# Mutating a minibinder against an AcrR-family regulator

The target was an AcrR-family DNA-binding transcriptional regulator from Ferrimonas, or possibly one domain of it.

Target sequence: MRASIIREAKLEISKCGPGSISVLALSKKLGISKNFLYSEFKNREGIVGSVLIELFSGLYNTGVSVNNCEHFNAKEKIVAYYSLCVIKPLINRGDIGVHFLLHNMPFWVGLDEDKKEEMKVAFKLHFDFIERVMVRHGIEHSPDFLELAKVKLNALERGLLLTMANILNPCRKHQAKDIINIISHEVKGLFVTHSEQIDQDKVSVWVEAFINSLPEWAD

Starting minibinder: SARDELIRMALEYLVKAYLEKYGFDSDPEDVIAYSRRKMRRIGFEDVPDDLVARLVREIIAELQ

A model of the two together, with the target as the first chain:
């Protein structure tokens, strides 16, 4: 029941944006009592927030798949992960507005405390991906370097997504290779003292395999 | 060769993704058909069907 509510909320958001979510409308459409919806989600912000938390869970699973790839060095894992963070939302553009909800103060204020805490945990798992890669590869860096690297990579990820999702963007649609190239240059600059190279063709092939594995198995 | 390594790497991911979704007891012919479709979509249209079949069977065996 919870999963069907979240799935229907995703469909409504893809049509009309996250502001369109109404507990009453969902209750009527799904034949589910309002009391159940309020008990499970607290309010409309809780429903929308559950969609965002599910997106973060998907990013965590992406990170596990990337970090387990035995063909990648640490730089290639970082490039693949952040490239997927940009590419995946662009495939399902209807939920782009959800990816920017943490910049919306009324949304945050409307979340109950339990949901706020769940959101903080989900975001931290995404924000800490580079740390998990560094641990796996035995790479040590100062806390200051690690914090700056996280900020730079997240800034690039969010900036690319914002730019490429802009309705008025006159630029032609970028391919996965272009995103991988842009992110590869940032990662090279962050790890200039490490001699490992980034094989962008290898990253691109793996990213394309990952992307194309998702839709067909839903059948 | 470098191209051969890329082909095998992609197939390793695709085969693993299929088996995790549908079970490790899946019919190898279904895994091969899926993998051929996906390889074509990601730009490996010229890889011989019998090479894909051989590599998929090897990968399934390695995951056992």
């Amino acid at each position: 029941m919870r999963a069907s509510i979240i799935r229907e909320a995703k469909l409504e958001i893809s049509k009309c944006g996250p502001g369109s979510i109404s507990v009453l409308a969902l209750s009527k459409k799904l034949g589910i009592s309002k009391n159940f919806l309020y008990s499970e989600f607290k309010n409309r912000e809780g429903i929308v927030g559950s969609v965002l938390i599910e997106l973060f869970s998907g990013l965590y699973n992406t990170g596990v798949s990337v970090n387990n790839c035995e063909h990648f060095n640490a730089k290639e894992k970082i490039v693949a992960y952040y490239s997927l963070c940009v590419i995946k939302p662009l495939i399902n553009r209807g939920d782009i507005g959800v990816h920017f909800l943490l910049h919306n103060m009324p949304f945050w204020v409307g979340l109950d405390e339990d949901k706020k805490e769940e959101m903080k945990v989900a975001f931290k798992l995404h924000f800490d991906f580079i740390e998990r890669v560094m641990v796996r590869h035995g790479i040590e860096h100062s806390p200051d370097f690690l914090e700056l690297a996280k900020v730079k990579l997240n800034a690039l990820e969010r900036g690319l997504l914002l730019t490429m999702a802009n309705i008025l963007n006159p630029c032609r649609k970028h391919q996965a290779k272009d995103i991988i190239n842009i992110i590869s240059h940032e990662v090279k600059g962050l790890f200039v003292t490490h001699s490992e190279q980034i094989d962008q063709d290898k990253v691109s092939v793996w990213v394309e395999a990952f992307i194309n594995s998702l839709p067909e198995w839903a059948d | 060769s470098a191209r051969d390594e890329l082909i095998r790497m992609a197939l390793e991911y695709l085969v693993k993704a299929y088996l995790e979704k549908y079970g490790f007891d899946s019919d190898p012919e279904d895994v091969i058909a899926y993998s051929r479709r996906k390889m074509r979509r990601i730009g490996f249209e010229d890889v011989p069907d019998d090479l894909v079949a051989r590599l998929v069977r090897e990968i399934i065996a390695e995951l056992q």

All structures and binding outcomes here were computational predictions, not assay results.

## 1. A17G

The starting design was the first reference, meaning the best design so far. Its Ala17, in helix 1, grazed the target's Ser213. Predicted binding after A17G was sharply reduced, and the mutation was dropped. No reliable binding pose emerged. Glycine's flexibility may have loosened the helix.

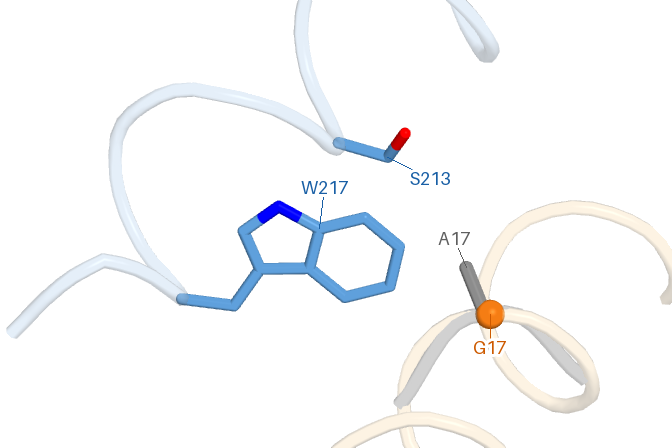
A17G overlaid on the reference pose near Ser213 and Trp217, with the old side chain gray, the new one orange and target residues blue. Dashes in these pictures mark polar contacts in a single prediction; the description keeps to bonds found in a majority of the models.

## 2. L6F and Y22W

In binder helix 1, Leu6 rested on the target's Lys202 and Val205, while Tyr22 had no lasting target contact. With both mutations, the modelled complex was much less stable, and neither was kept. The binder's placement became uncertain. Phenylalanine may have crowded the site, but the tryptophan could also have been responsible.

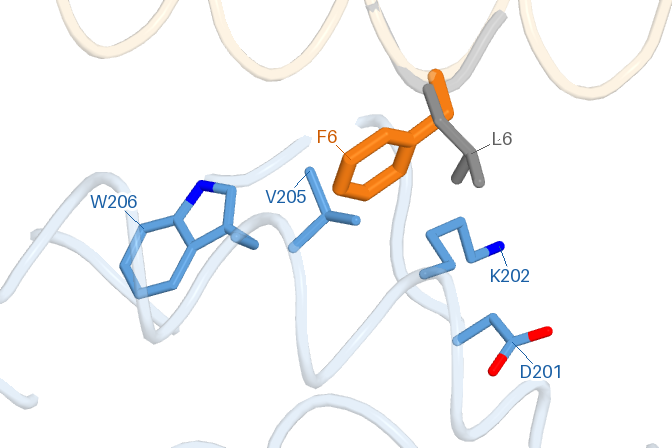
L6F overlaid on the reference pose beside target Asp201, Lys202, Val205 and Trp206.

## 3. A10E

The binder's Ala10 lightly touched the target's Val205 and Ala209. With A10E, the binder was expected to bind far less tightly, so alanine stayed. No convincing complex formed, probably because a larger, charged side chain did not suit this close, nonpolar spot.

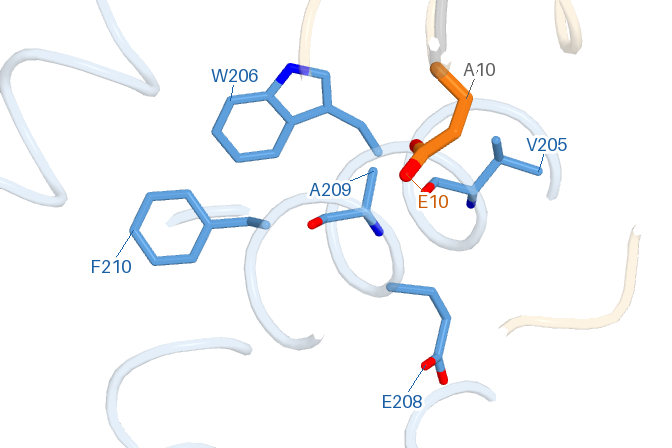
A10E overlaid on the reference pose beside target Val205, Trp206 and Ala209.

## 4. E12D and Y18I

The binder's Glu12 hydrogen-bonded to His71 in a target loop, while Tyr18 made no regular target contact. Computed binding under the two mutations was severely impaired, and both were discarded. The pose was unresolved. The shorter aspartate may have fallen short of the histidine, although losing Tyr18 could have disturbed the binder's fold.

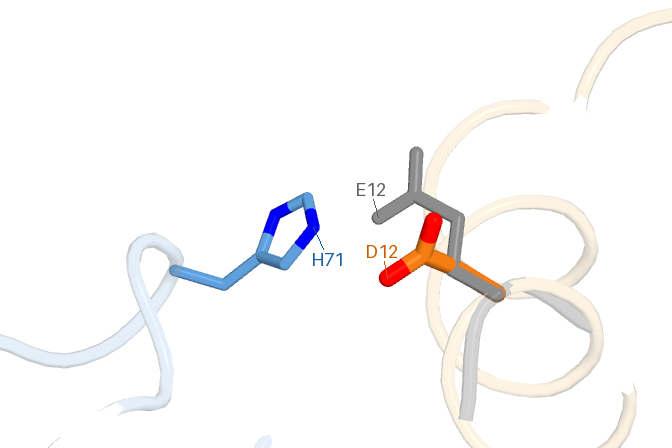
E12D overlaid on the reference pose beside target His71.

## 5. E12P and I42S

This step replaced the binder's Glu12, the partner of target His71, and Ile42, which lay in helix 2 against the target's Glu208, Ala209 and Asn212. Predicted recognition was far poorer than in the reference, which stood. No dependable pose remained. Proline disrupts helices and serine offers little nonpolar surface, so either could have done the damage.

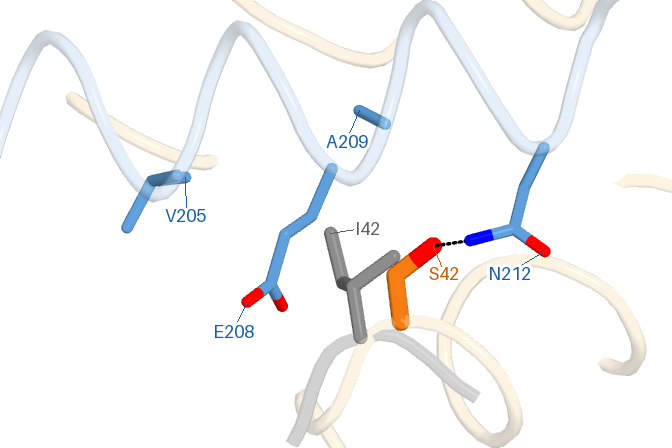
I42S beside target Val205, Glu208, Ala209 and Asn212.

## 6. L14Q and F44A

The binder's Leu14 sat against the target's Ala209, and its loop residue Phe44 against the target's Val205. The predicted effect of the pair was much weaker binding, and it was rejected. The variant found no clear placement. Both mutations removed hydrophobic surface, perhaps from the binder's core as well as the interface.

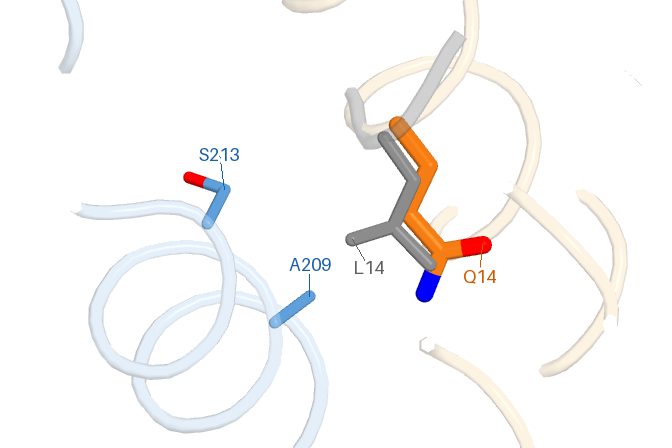
L14Q beside target Ala209 and Ser213.

## 7. E12Q and I42H

Binder Glu12, bonded to target His71, became glutamine, and Ile42, against target Glu208, Ala209 and Asn212, became histidine. Modelled binding afterward was greatly reduced, so the reference held. The pose could not be trusted. Glutamine can still form hydrogen bonds, which cast suspicion on the polar ring at position 42, though neither mutation was tried alone.

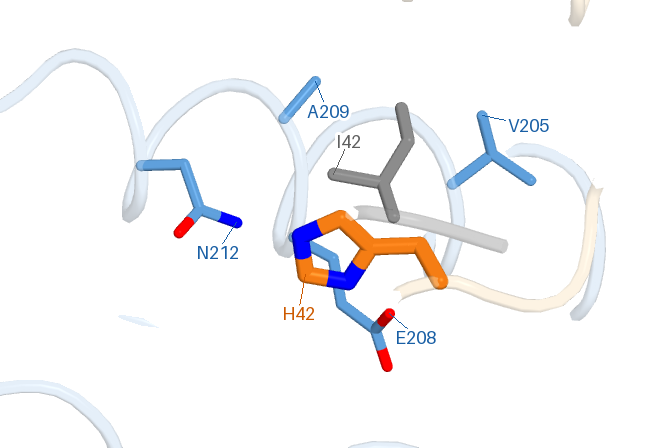
I42H beside target Val205, Glu208, Ala209 and Asn212.

## 8. L6A

This mutation trimmed the binder's Leu6, which covered the target's Lys202 and Val205. The resulting complex was predicted to be far less stable, and leucine was retained. The binder took a different pose, with Ala6 against the target's Tyr60 and Arg132. Leucine's bulk had probably helped anchor it at the original site.

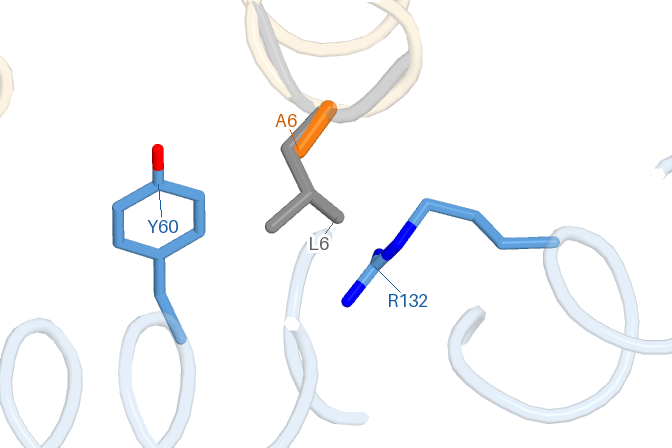
L6A beside target Tyr60 and Arg132, with the reference binder overlaid on the variant's pose.

## 9. A10Y and I42N

The binder's Ala10 brushed target Val205 and Ala209, and its Ile42 met target Glu208, Ala209 and Asn212. With both mutations, the binder was expected to bind much less tightly, and neither went forward. No credible pose appeared. Tyrosine, like glutamate earlier, may have been too large for position 10, while asparagine again made position 42 polar.

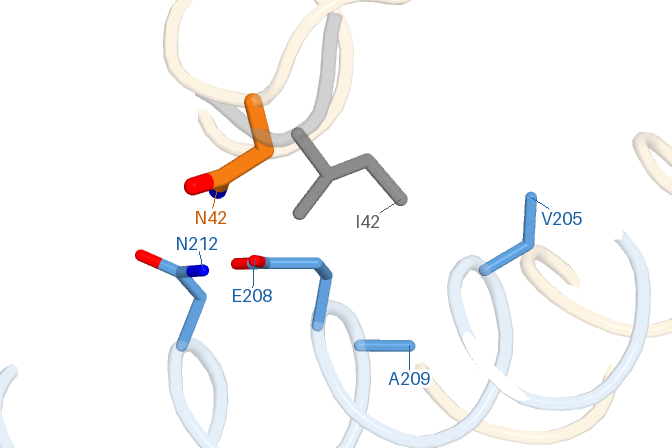
I42N overlaid on the reference pose beside target Val205, Glu208, Ala209 and Asn212.

## 10. Y34R

Tyr34, in binder helix 2, hydrogen-bonded to the backbone of the target's Ser213. Predicted binding under Y34R was impaired, though less drastically than in earlier steps, and the mutation was set aside. The pose shifted, and Arg34 held no lasting target contact. A flexible, charged chain was apparently a poor substitute for an aromatic ring.

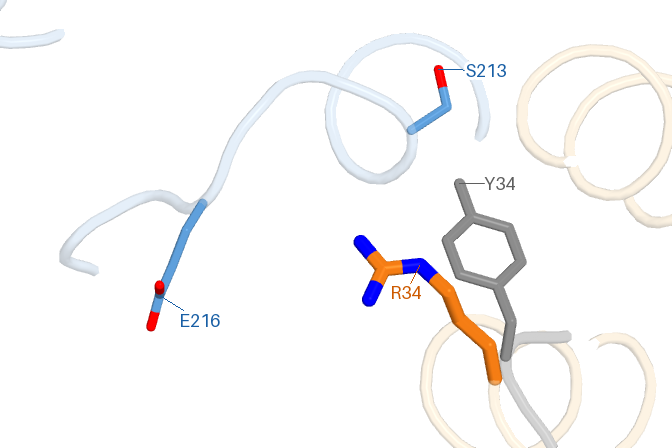
Y34R beside target Ser213 and Glu216.

## 11. L14E

Here the binder's Leu14, which leaned on the target's Ala209, became glutamate. Computed recognition was far poorer than in the reference, so leucine remained. The binder had no well-defined placement. Burying a carboxylate against a methyl group was probably costly, and the glutamine in step 6 had likewise made this position polar.

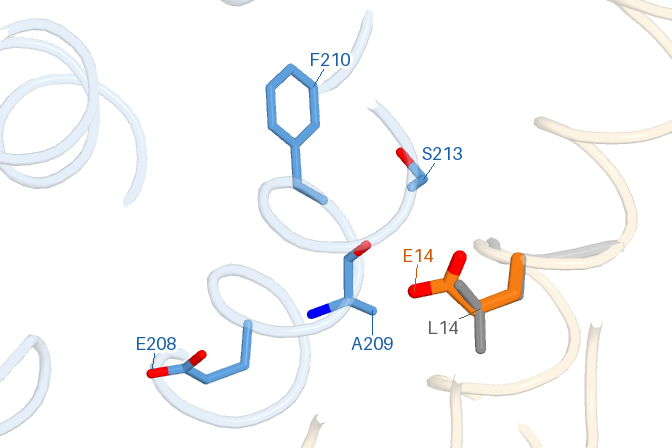
L14E overlaid on the reference pose beside target Glu208, Ala209, Phe210 and Ser213.

## 12. M9E and K21N

The binder's Met9 nestled among the target's His71, Lys202, Val205 and Trp206, while Lys21 had no persistent target contact. The predicted effect was much weaker binding, and both mutations were abandoned. No reliable pose was found. A charge in this largely nonpolar pocket seemed the likelier cause, though K21N could have contributed.

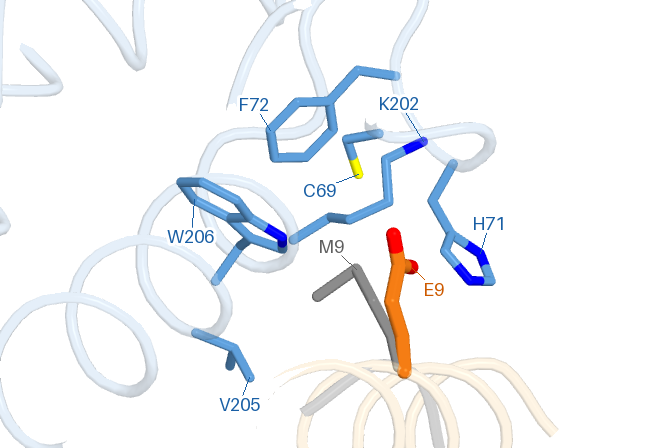
M9E overlaid on the reference pose among target His71, Lys202, Val205 and Trp206.

## 13. E12F and L14E

This step altered the binder's Glu12, bonded to target His71, and Leu14, resting on target Ala209. Predicted binding afterward was sharply reduced, leaving the reference in place. The pose was again uncertain. L14E alone had done as much, so little could be learned about the phenylalanine.

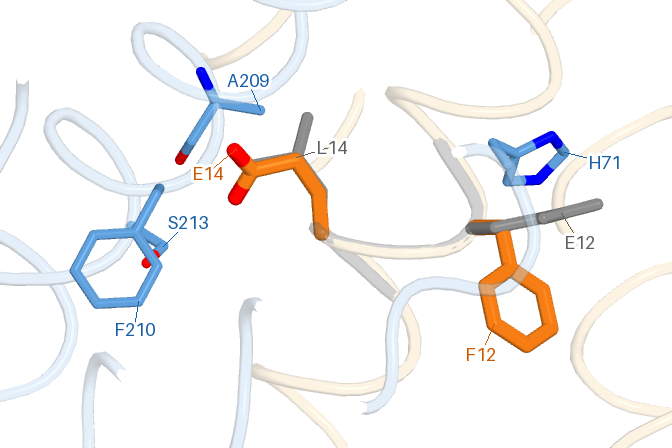
L14E and E12F overlaid on the reference pose beside target His71, Ala209, Phe210 and Ser213.

## 14. E12H and Y22R

The binder's Glu12 supplied the hydrogen bond to target His71, whereas Tyr22 had no regular partner on the target. With both mutations, the modelled complex was far less stable, and they were dropped. Neither His12 nor Arg22 engaged the target consistently. The lost hydrogen bond may have mattered, but so might a structural role for Tyr22.

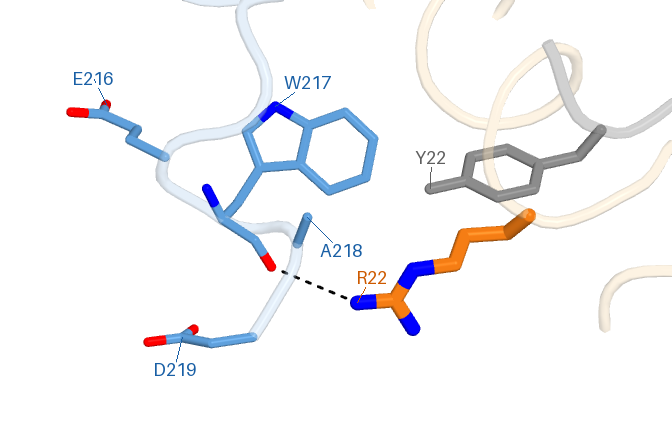
Y22R beside target Glu216, Trp217, Ala218 and Asp219.

## 15. M9I and Y13Q

The binder's Met9 touched target His71, Lys202, Val205 and Trp206, and its Tyr13 lay across target Trp206, Ala209, Phe210 and Ser213. With both mutations, the binder was expected to bind much more tightly, and this became the reference. Ile9 kept methionine's partners except Val205, and Gln13 kept tyrosine's except Ser213. These contacts did not explain the gain. More compact side chains may have let the helix seat better, but neither mutation could be credited alone.

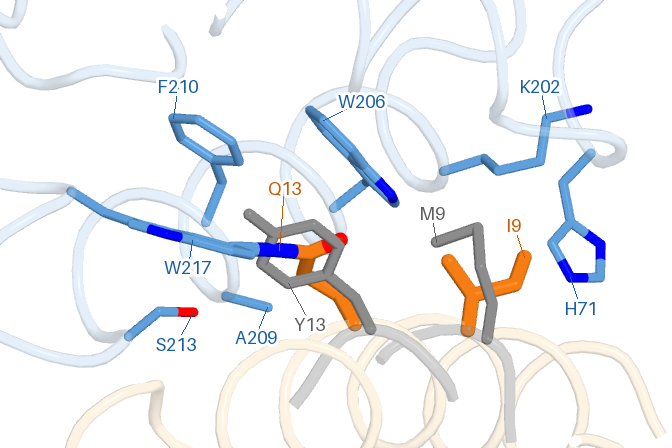
Y13Q and M9I beside target His71, Lys202, Trp206, Ala209, Phe210 and Ser213.

## 16. A2R

Ala2, at the start of binder helix 1, had no sustained contact with the target. Predicted binding under A2R was improved, and the mutation joined the reference. Arg2 formed salt bridges with the target's Asp199 and Asp201. Its long, positive side chain probably helped by reaching an acidic patch that alanine could not.

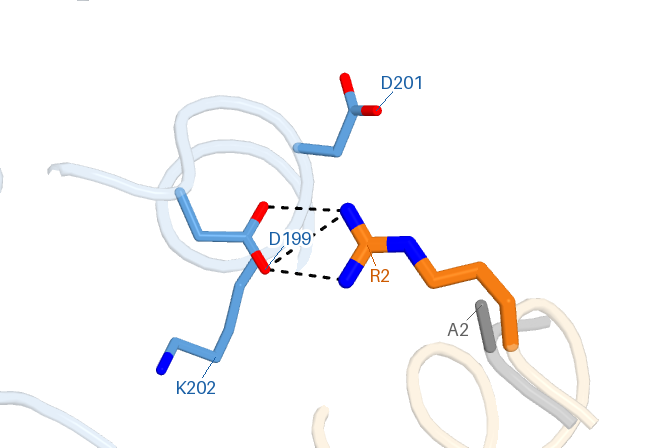
A2R beside target Asp199, Asp201 and Lys202.

## 17. K21R and Y34W

In the current reference, the binder's Lys21 just grazed target Pro215, and Tyr34 only brushed target Asn212 and Ser213. In the double variant, predicted recognition was improved over the reference, and both mutations were kept. Arg21 hydrogen-bonded to the backbone of the target's Ser213, and Trp34 lay against the same residue. Arginine's extra hydrogen-bond donors, tryptophan's broader ring or both may have secured this end of the target helix.

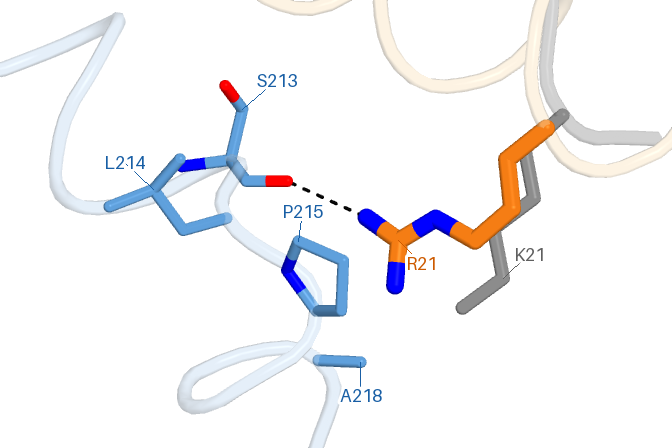
K21R beside target Ser213, Leu214, Pro215 and Ala218.

## What the predictions favored

The best design carried A2R, M9I, Y13Q, K21R and Y34W. It was predicted to bind far better than the starting design, with a confidently modelled interface.

Final minibinder: SRRDELIRIALEQLVKAYLERYGFDSDPEDVIAWSRRKMRRIGFEDVPDDLVARLVREIIAELQ

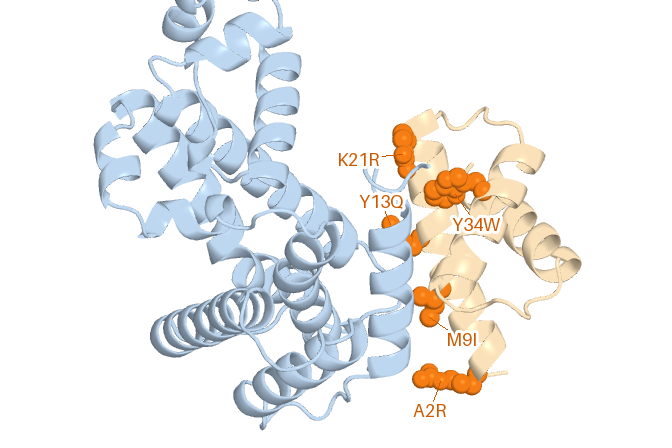
The final complex, with the target pale blue, the binder pale orange and side chains that differ from the start as orange spheres.

The predictions favored a largely nonpolar grip on the target helix running from Asp201 to Ser213. The binder's Leu6, Ile9, Leu14, Ile42 and Phe44 supplied it, covering target Lys202, Val205, Trp206 and Ala209. Binder Gln13, favored together with Ile9, lay over target Trp206, Ala209 and Phe210. Small alanines remained at binder positions 10 and 17.

Polar contacts surrounded this core. Binder Arg2 paired with target Asp199 and Asp201, Glu12 with target His71, and Lys38 and Arg41 with target Asn212. At the target's Ser213, the predictions favored binder Arg21 combined with an aromatic Trp34.

The clearest changes to avoid in the binder were glutamate at 10 or 14, alanine at 6, glycine at 17 and, less severely, arginine at 34. Replacing Glu12, making position 42 polar and charging position 9 were also disfavored, though only ever alongside another mutation.